# Designing a minibinder against a Clostridium four-helix bundle

The side of a helical bundle poses an awkward chemical problem. On this four-helix bundle protein from Clostridium, the site mixes nonpolar residues with small polar ones and charges of both signs. A binder has to cover the greasy parts while leaving the polar groups access to either water or a suitable partner.

Target sequence: MIKQINTEDKNYLESIKAEDIVIKDFRKLRAYQLSLELIKKIIVIANKLPKYETYVLKDQIIRASYGVSAQIAEGNGGLYTKREIQFCSTATASLCEVQAWLDICLLNNYITSEEQIQIEKIAIEIKSLLVTYVRGLLQ

Starting binder, a 64-residue minibinder with two helices against the site: MKTERERKARLIEELMRAFFSTVEGIREELRRRGFRSSAAYREALDQIKAARKDFDARVEEILR

Predicted starting complex, target first:
């Protein structure tokens, strides 16, 4: 997929040398690995939801959980710190949406407290890792 | 340049933590109400969406 490149990004690309380019592997990021674990647990929950929740609750929580992983992968794969921060910000927002949908699942008794706690711990760890990642980008 | 990048990183980290706190407050209020109405849940989700939009706008301003 071709990304749109703004003027600031073009100037940066023109200023760097080929030997200075570092190709990152997002699969090595712990935040990404945990986001895949989050998806697995969300899918288990989603498959237990009543049929009448298919179009809103199930669809939204699955989309938000995939968004966490997709945004982390897209941000880490970029050559520009600004874009990496923007994708981390978006991944953070998606993660907050997952947490809110889990609260709704708990309030409707679709999941147990133990299930919510286990997934919540993963979400909190991902949030912490994303904050640390952003801090590291600008050192 | 390095100092400016460090300043932006600190500001963004502060914004991320503030966003987390705002969402946590919305989640706490939803749990306190305990309502099962679709209106109560929709309101909480709308508040989270609004907080996300504000967060994204502030991050964009810092990264200008």
């Amino acid at each position: 997929m071709i990304k749109q490149i703004n003027t600031e990004d073009k100037n940066y690309l023109e200023s760097i040398k080929a030997e200075d380019i570092v190709i990152k592997d997002f699969r090595k990021l712990r935040a990404y690995q945990l986001s895949l674990e989050l998806i697995k647990k969300i899918i288990v929950i989603a498959n237990k939801l009543p049929k009448y929740e298919t179009y809103v609750l199930k669809d939204q929580i699955i989309r938000a959980s995939y968004g966490v992983s997709a945004q982390i992968a897209e941000g880490n794969g970029g050559l520009y710190t600004k874009r990496e921060i923007q994708f981390c910000s978006t991944a953070t927002a998606s993660l907050c949406e997952v947490q809110a949908w889990l609260d709704i699942c708990l309030l409707n008794n679709y999941i147990t407290s133990e299930e919510q706690i286990q997934i919540e711990k993963i979400a909190i760890e991902i949030k912490s890792l994303l904050v640390t990642y952003v801090r590291g980008l600008l050192q | 340049m390095k100092t400016e990048r460090e300043r932006k990183a600190r500001l963004i980290e502060e914004l991320m933590r503030a966003f987390f706190s705002t969402v946590e407050g919305i989640r706490e209020e939803l749990r306190r109400r305990g309502f099962r109405s679709s209106a109560a849940y929709r309101e909480a989700l709308d508040q989270i969406k609004a907080a996300r939009k504000d967060f994204d706008a502030r991050v964009e301003e810092i990264l200008r």

All structures and effects on binding described here were computed by a predictive model, not measured. Each trial made one or more swaps in the incumbent, the best design up to that point, and was compared with it.

## 1. Y41W/R42Q/K49R

Y41W/R42Q/K49R, all in binder helix 2, gave a better predicted binder and became the incumbent. Y41 had rested on target I104 and N108; the larger W41 kept I104 and exchanged N108 for the nonpolar V56 and W101. R42 had grazed target V56, while Q42 made no steady contact. K49 had hardly reached target E97, but R49 formed a salt bridge with it and a hydrogen bond to target Q60. Both the broader ring and the guanidinium group plausibly helped, though their shares could not be separated.

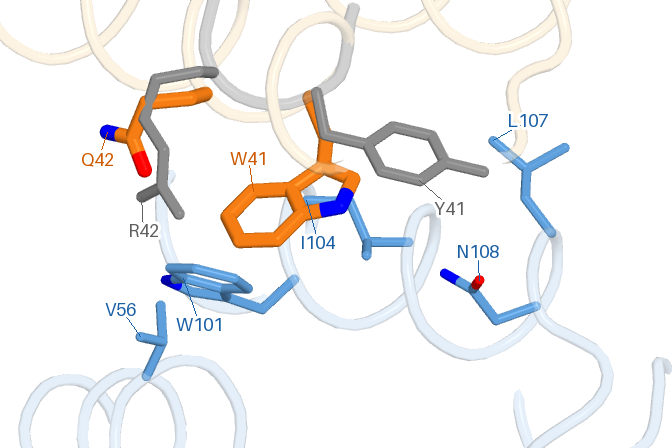
Y41W and R42Q near target V56, W101, I104, L107 and N108, with old side chains gray, new ones orange and target residues blue. Here and below, any dashes link polar atoms that lie close in one sampled model; some don't hold up in repeat predictions, and the text doesn't count them.

## 2. F20S

F20S, in helix 1, was predicted to diminish binding and was dropped. The phenyl ring had covered target T92, C96, K127 and V131, whereas serine only brushed the first three. Binder M16 shifted from target T92 to L130, and binder R27 picked up target A100, but these adjustments apparently could not replace the ring's nonpolar surface.

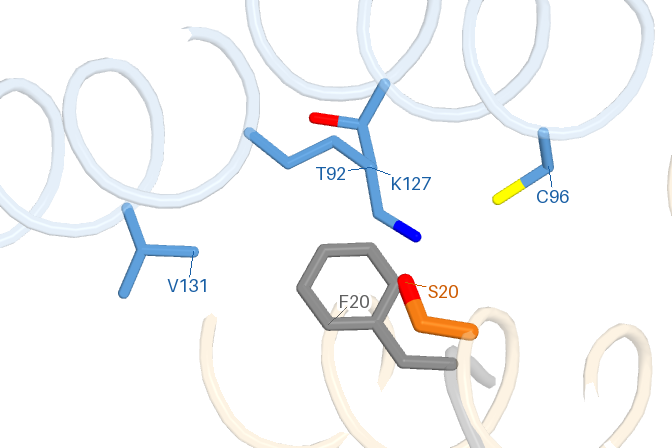
F20S with target T92, C96, K127 and V131.

## 3. R52Q

R52Q, in helix 2, left predicted affinity about the same, so the incumbent stayed. Glutamine still lay against target A93 but lost the salt bridge to E97. Binder M16 also lost target T92, and binder R49 its hydrogen bond to target Q60. The bridge from position 52 seemed dispensable, perhaps because R49 still paired with the same glutamate.

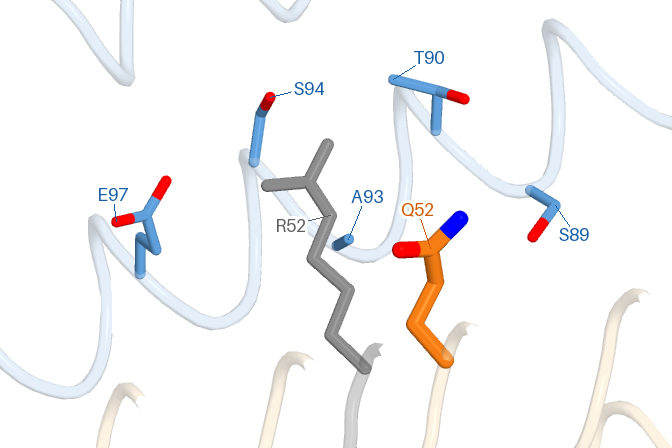
R52Q with target S89, T90, A93, S94 and E97.

## 4. F20Q

F20Q ranked lower and was discarded. Glutamine reached target T92 and K127 but gave up C96 and V131, and binder R49 lost its salt bridge to target E97. Together with the serine result, this suggested that the patch needed a broad hydrophobic face, which polar side chains of either length failed to supply.

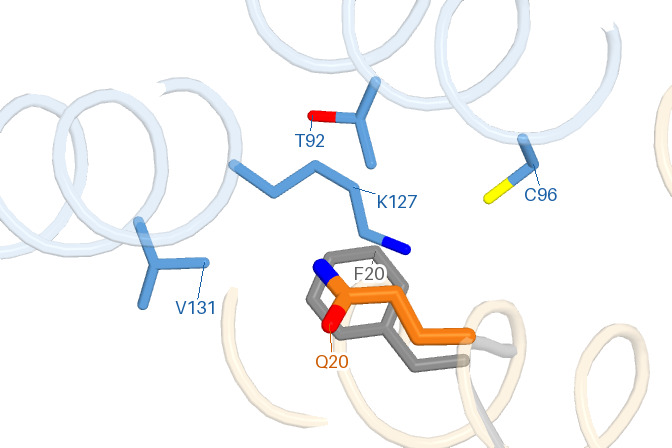
F20Q with target T92, C96, K127 and V131.

## 5. E13D/F35Y/L63V

E13D/F35Y/L63V made a poorer predicted binder and was not kept. In helix 1, the shorter D13 preserved the salt bridge to target R135 but no longer lay on V131. In the binder's loop, Y35 only skimmed target L107, against which F35 had packed. At the end of helix 2, V63 kept target K82 but traded I85 for Q86. Each swap gave up some nonpolar contact, so none could be singled out.

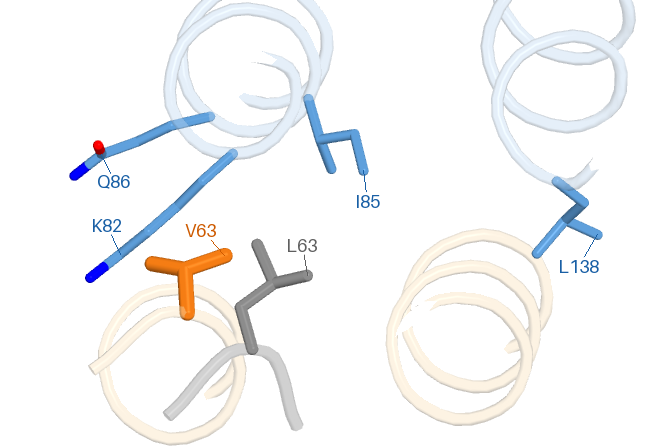
L63V with target K82, I85, Q86 and L138.

## 6. V59N

Predicted affinity was lower with V59N, in helix 2, and valine stayed. It had made only light contact with target I85 and S89, while asparagine hydrogen-bonded to S89. An amide sheds favorable interactions with water on entering an interface, and the new bond may not have repaid that cost.

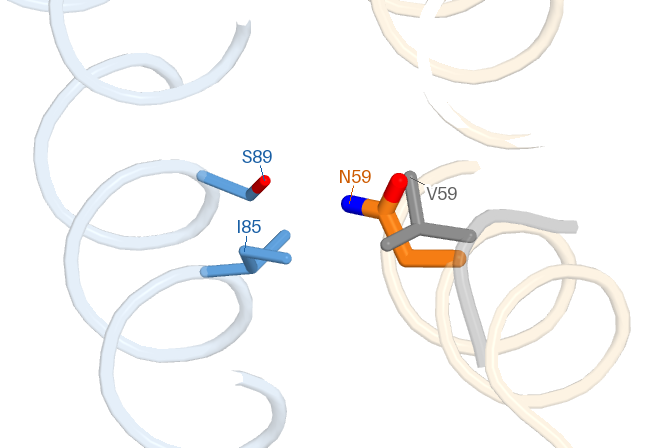
V59N with target I85 and S89.

## 7. V59Y

V59Y ranked far lower and was rejected. The variant could not be placed on the target with confidence, so its contacts were unknown. Valine's light touch on target I85 and S89 need not have meant spare room. Considering both replacements, the position probably suited something compact and nonpolar.

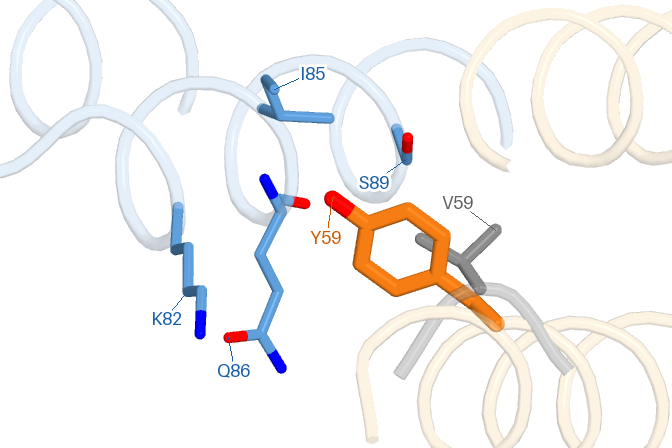
V59Y with target K82, I85, Q86 and S89.

## 8. M16R

M16R, in helix 1, was predicted to diminish binding sharply and was set aside. Methionine had nestled against target T92 and V131; with arginine, no reliable binding arrangement emerged. A likely explanation was that the swap forced a positive charge into a largely nonpolar spot.

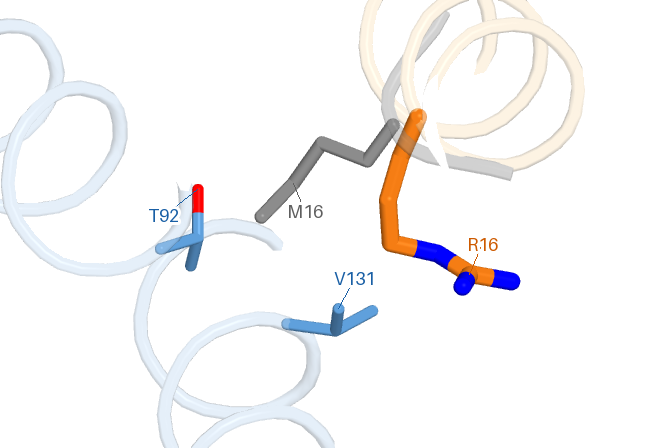
M16R, laid onto the earlier design's pose, with target T92 and V131.

## 9. F19V

F19V, also in helix 1, gave a poorer predicted binder and was dropped. Phenylalanine had covered target A93 and C96, but valine made no lasting contact. Binder W41 gained target L107, while binder M16 lost target T92, binder R52 its bridge to target E97, and binder L63 its contact with target I85. Hydrophobicity alone seemed insufficient: small target residues must be reached by a large side chain.

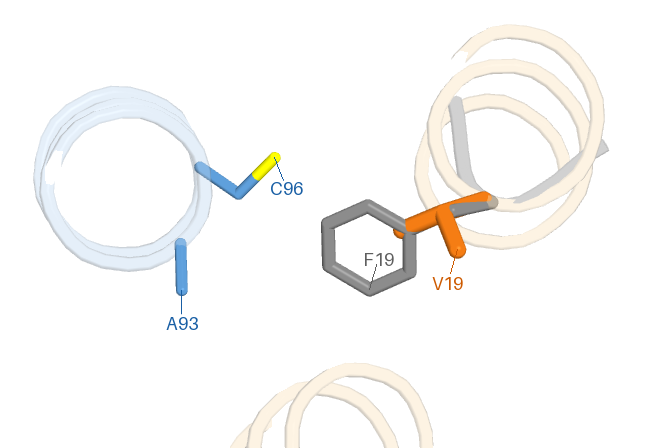
F19V with target A93 and C96.

## 10. E13Q/M16Y/F20Y

With E13Q/M16Y/F20Y, predicted affinity was far lower, and the incumbent remained. No trustworthy pose was found. These helix 1 swaps removed the charge that had paired with target R135 and put hydroxyl-bearing rings where M16 and F20 had packed around target T92 and V131. Lost charge pairing, crowding or buried hydroxyls could each have been responsible.

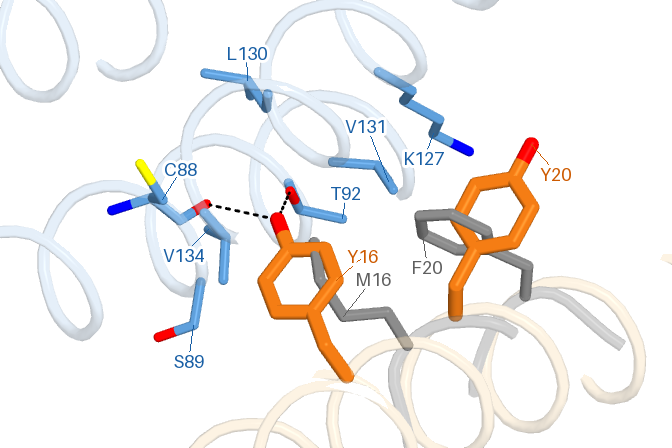
M16Y and F20Y with target C88, S89, T92, K127, L130, V131 and V134.

## 11. A9V

A9V, in helix 1, ranked about level with the incumbent and was not adopted. Alanine had touched target L138, and valine added V134. The extra nonpolar contact brought no evident benefit, perhaps because it lay toward the edge of the interface.

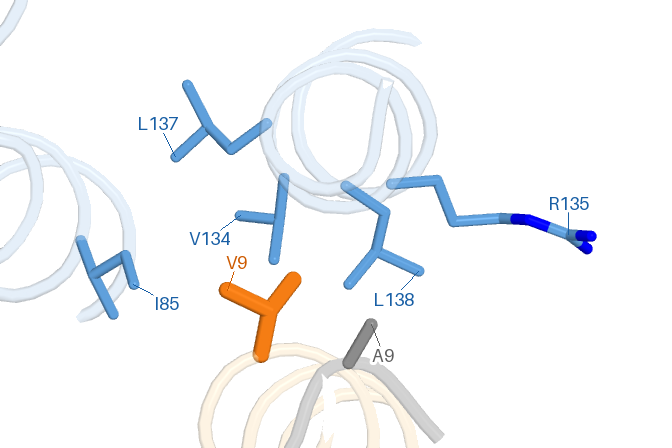
A9V with target I85, V134, R135, L137 and L138.

## 12. D56L

D56L, in helix 2, was predicted to boost binding and was carried forward. Aspartate had had no consistent partner on the target, whereas leucine packed against target S89. Binder R52 lost its salt bridge to target E97, a loss also tolerated in trial 3. The gain plausibly came from replacing an unpaired charge with a helix-favoring side chain that extended the packed surface.

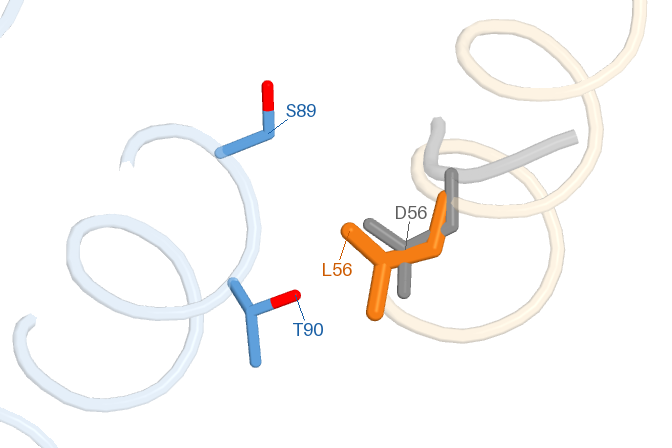
D56L with target S89 and T90.

## 13. I12V

Predicted affinity was essentially unchanged by I12V, in helix 1, so isoleucine stayed. Valine kept the contact with target I85 and also met V134. Either branched nonpolar side chain appeared adequate here.

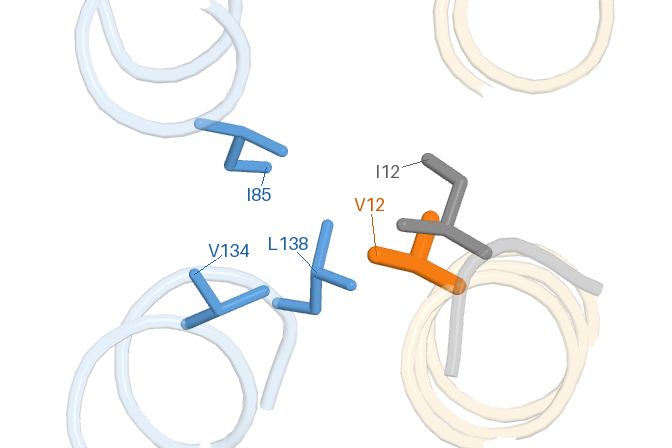
I12V with target I85, V134 and L138.

## 14. R5I

R5I, near the start of helix 1, made no appreciable difference to the ranking and was not retained. Arginine had brushed target L138 and Q139, and isoleucine settled against L138. As with A9V, added hydrophobic contact at this end of the site seemed to count for little.

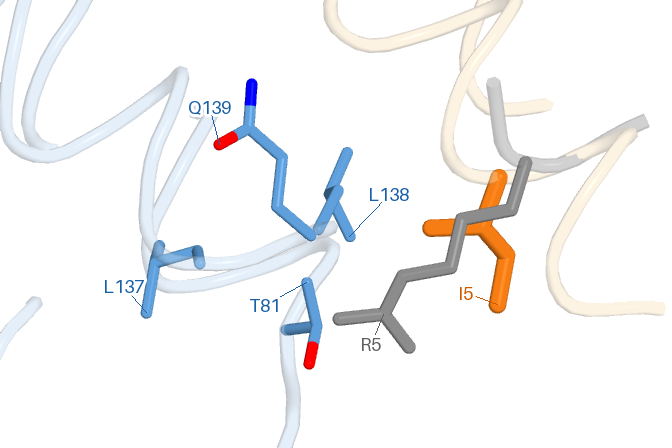
R5I with target T81, L137, L138 and Q139.

## 15. R49Y

R49Y gave a much poorer predicted binder and was rejected. Arginine had linked helix 2 to target Q60 and E97, and the tyrosine variant had no dependable pose. The position had accommodated lysine in the starting design, so a flexible, positive side chain probably suited the neighborhood of E97 better than a rigid, neutral ring.

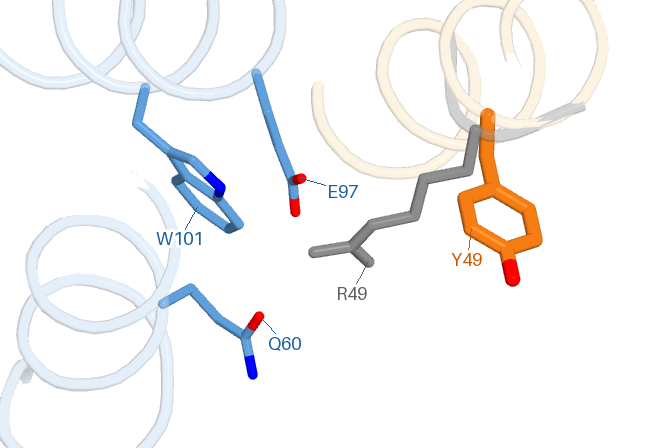
R49Y with target Q60, E97 and W101.

## 16. R27Y

R27Y, in helix 1, ranked far lower, leaving the incumbent in place. Arginine had lain along target Q99 and formed salt bridges with both D103 and E120. The variant's placement was too uncertain to interpret, but tyrosine could not have balanced those acids, and its ring may also have fitted badly.

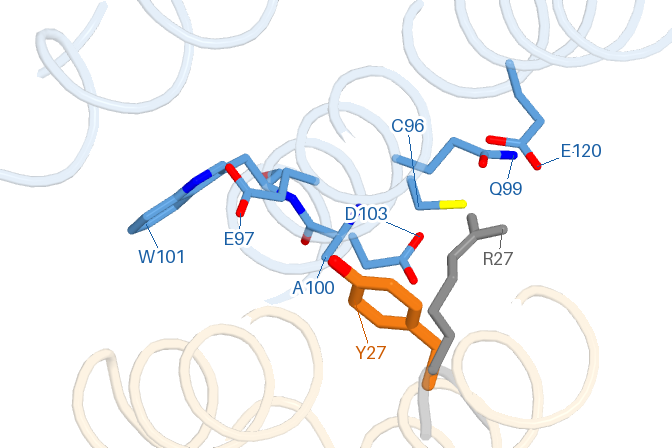
R27Y, laid onto the earlier design's pose, with target C96, E97, Q99, A100, W101, D103 and E120.

## 17. F55I

Predicted affinity was much lower for F55I, in helix 2, and phenylalanine stayed. The ring had rested on target S89, while the isoleucine variant yielded no credible pose. That modest contact did not explain so large an effect. The ring may also have supported the packing between the binder's own helices.

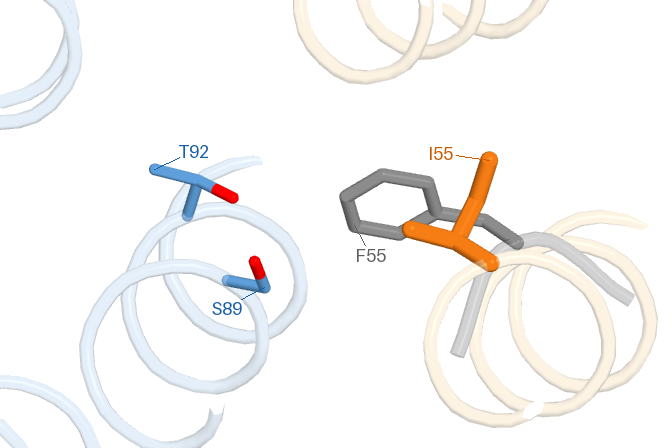
F55I with target S89 and T92.

## 18. R10D

R10D, in helix 1, ranked higher and became the incumbent. Arginine had made no stable target contact, but aspartate formed a salt bridge with target R135. Hydrogen bonds also appeared from binder R5 to the backbone of target L138, and from the backbone of binder A9 to R135. Reversing the charge probably turned an unfavorable neighbor of R135 into a partner and let this end of the helix settle.

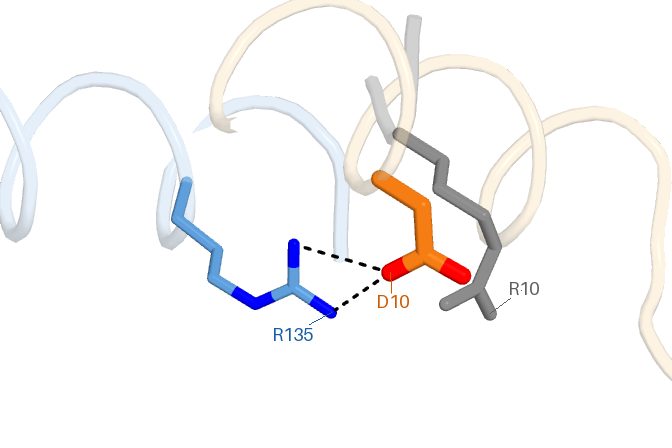
R10D with target R135.

## 19. A9G/E24D/E60D

A9G/E24D/E60D was predicted to boost binding and was kept. In helix 1, G9 only grazed target R135 and L138, losing alanine's hydrogen bond and packing. Binder E24 had sat near the like-charged target E120, whereas the shorter D24 had no steady contact. In helix 2, binder D60 hydrogen-bonded to target Q86, which E60 had scarcely reached. Binder R27 also gained packing against target D103, and binder R5 lost its bond to the target L138 backbone. Reduced repulsion and the new hydrogen bond were plausible contributors, but no swap was tested alone.

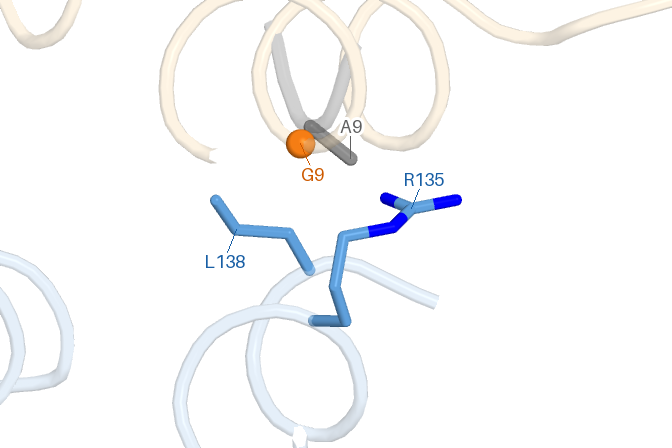
A9G with target R135 and L138.

## What the predictions favor

The best design overall came from trial 19 and carried A9G/R10D/E24D/Y41W/R42Q/K49R/D56L/E60D. It ranked far higher than the start, and its interface was modelled with confidence.

Final binder sequence: MKTERERKGDLIEELMRAFFSTVDGIREELRRRGFRSSAAWQEALDQIRAARKDFLARVDEILR

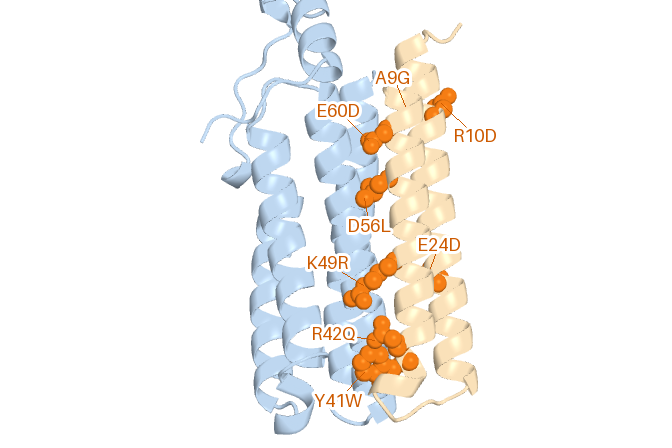
The whole final complex, with the target pale blue, the binder pale orange and side chains that differ from the start as orange spheres.

The predictions favored a nonpolar center. On binder helix 1, that meant methionine at 16 and phenylalanine at 19 and 20, together covering target T92, A93, C96 and V131. On helix 2, it meant binder F55, L56 and a compact V59 around target S89. Binder W41 extended the packing to target V56, W101 and I104, though it was only tested alongside other swaps.

Around that center, the predictions favored complementary charge: binder R27 for target D103 and E120, binder R49 for target E97, and an acid at binder position 10, joining E13, for target R135. Aspartates at binder positions 24 and 60 belonged to a favorable combination, with their separate value unresolved. Binder positions 5, 9, 12 and 52 tolerated the substitutions tried.

The changes to avoid were polar or charged side chains in the nonpolar center, smaller replacements for its phenylalanines, a bulky ring at binder position 59, and tyrosine in place of binder R27 or R49. A new contact did not by itself raise predicted affinity; its value appeared to depend on where it lay and what it replaced.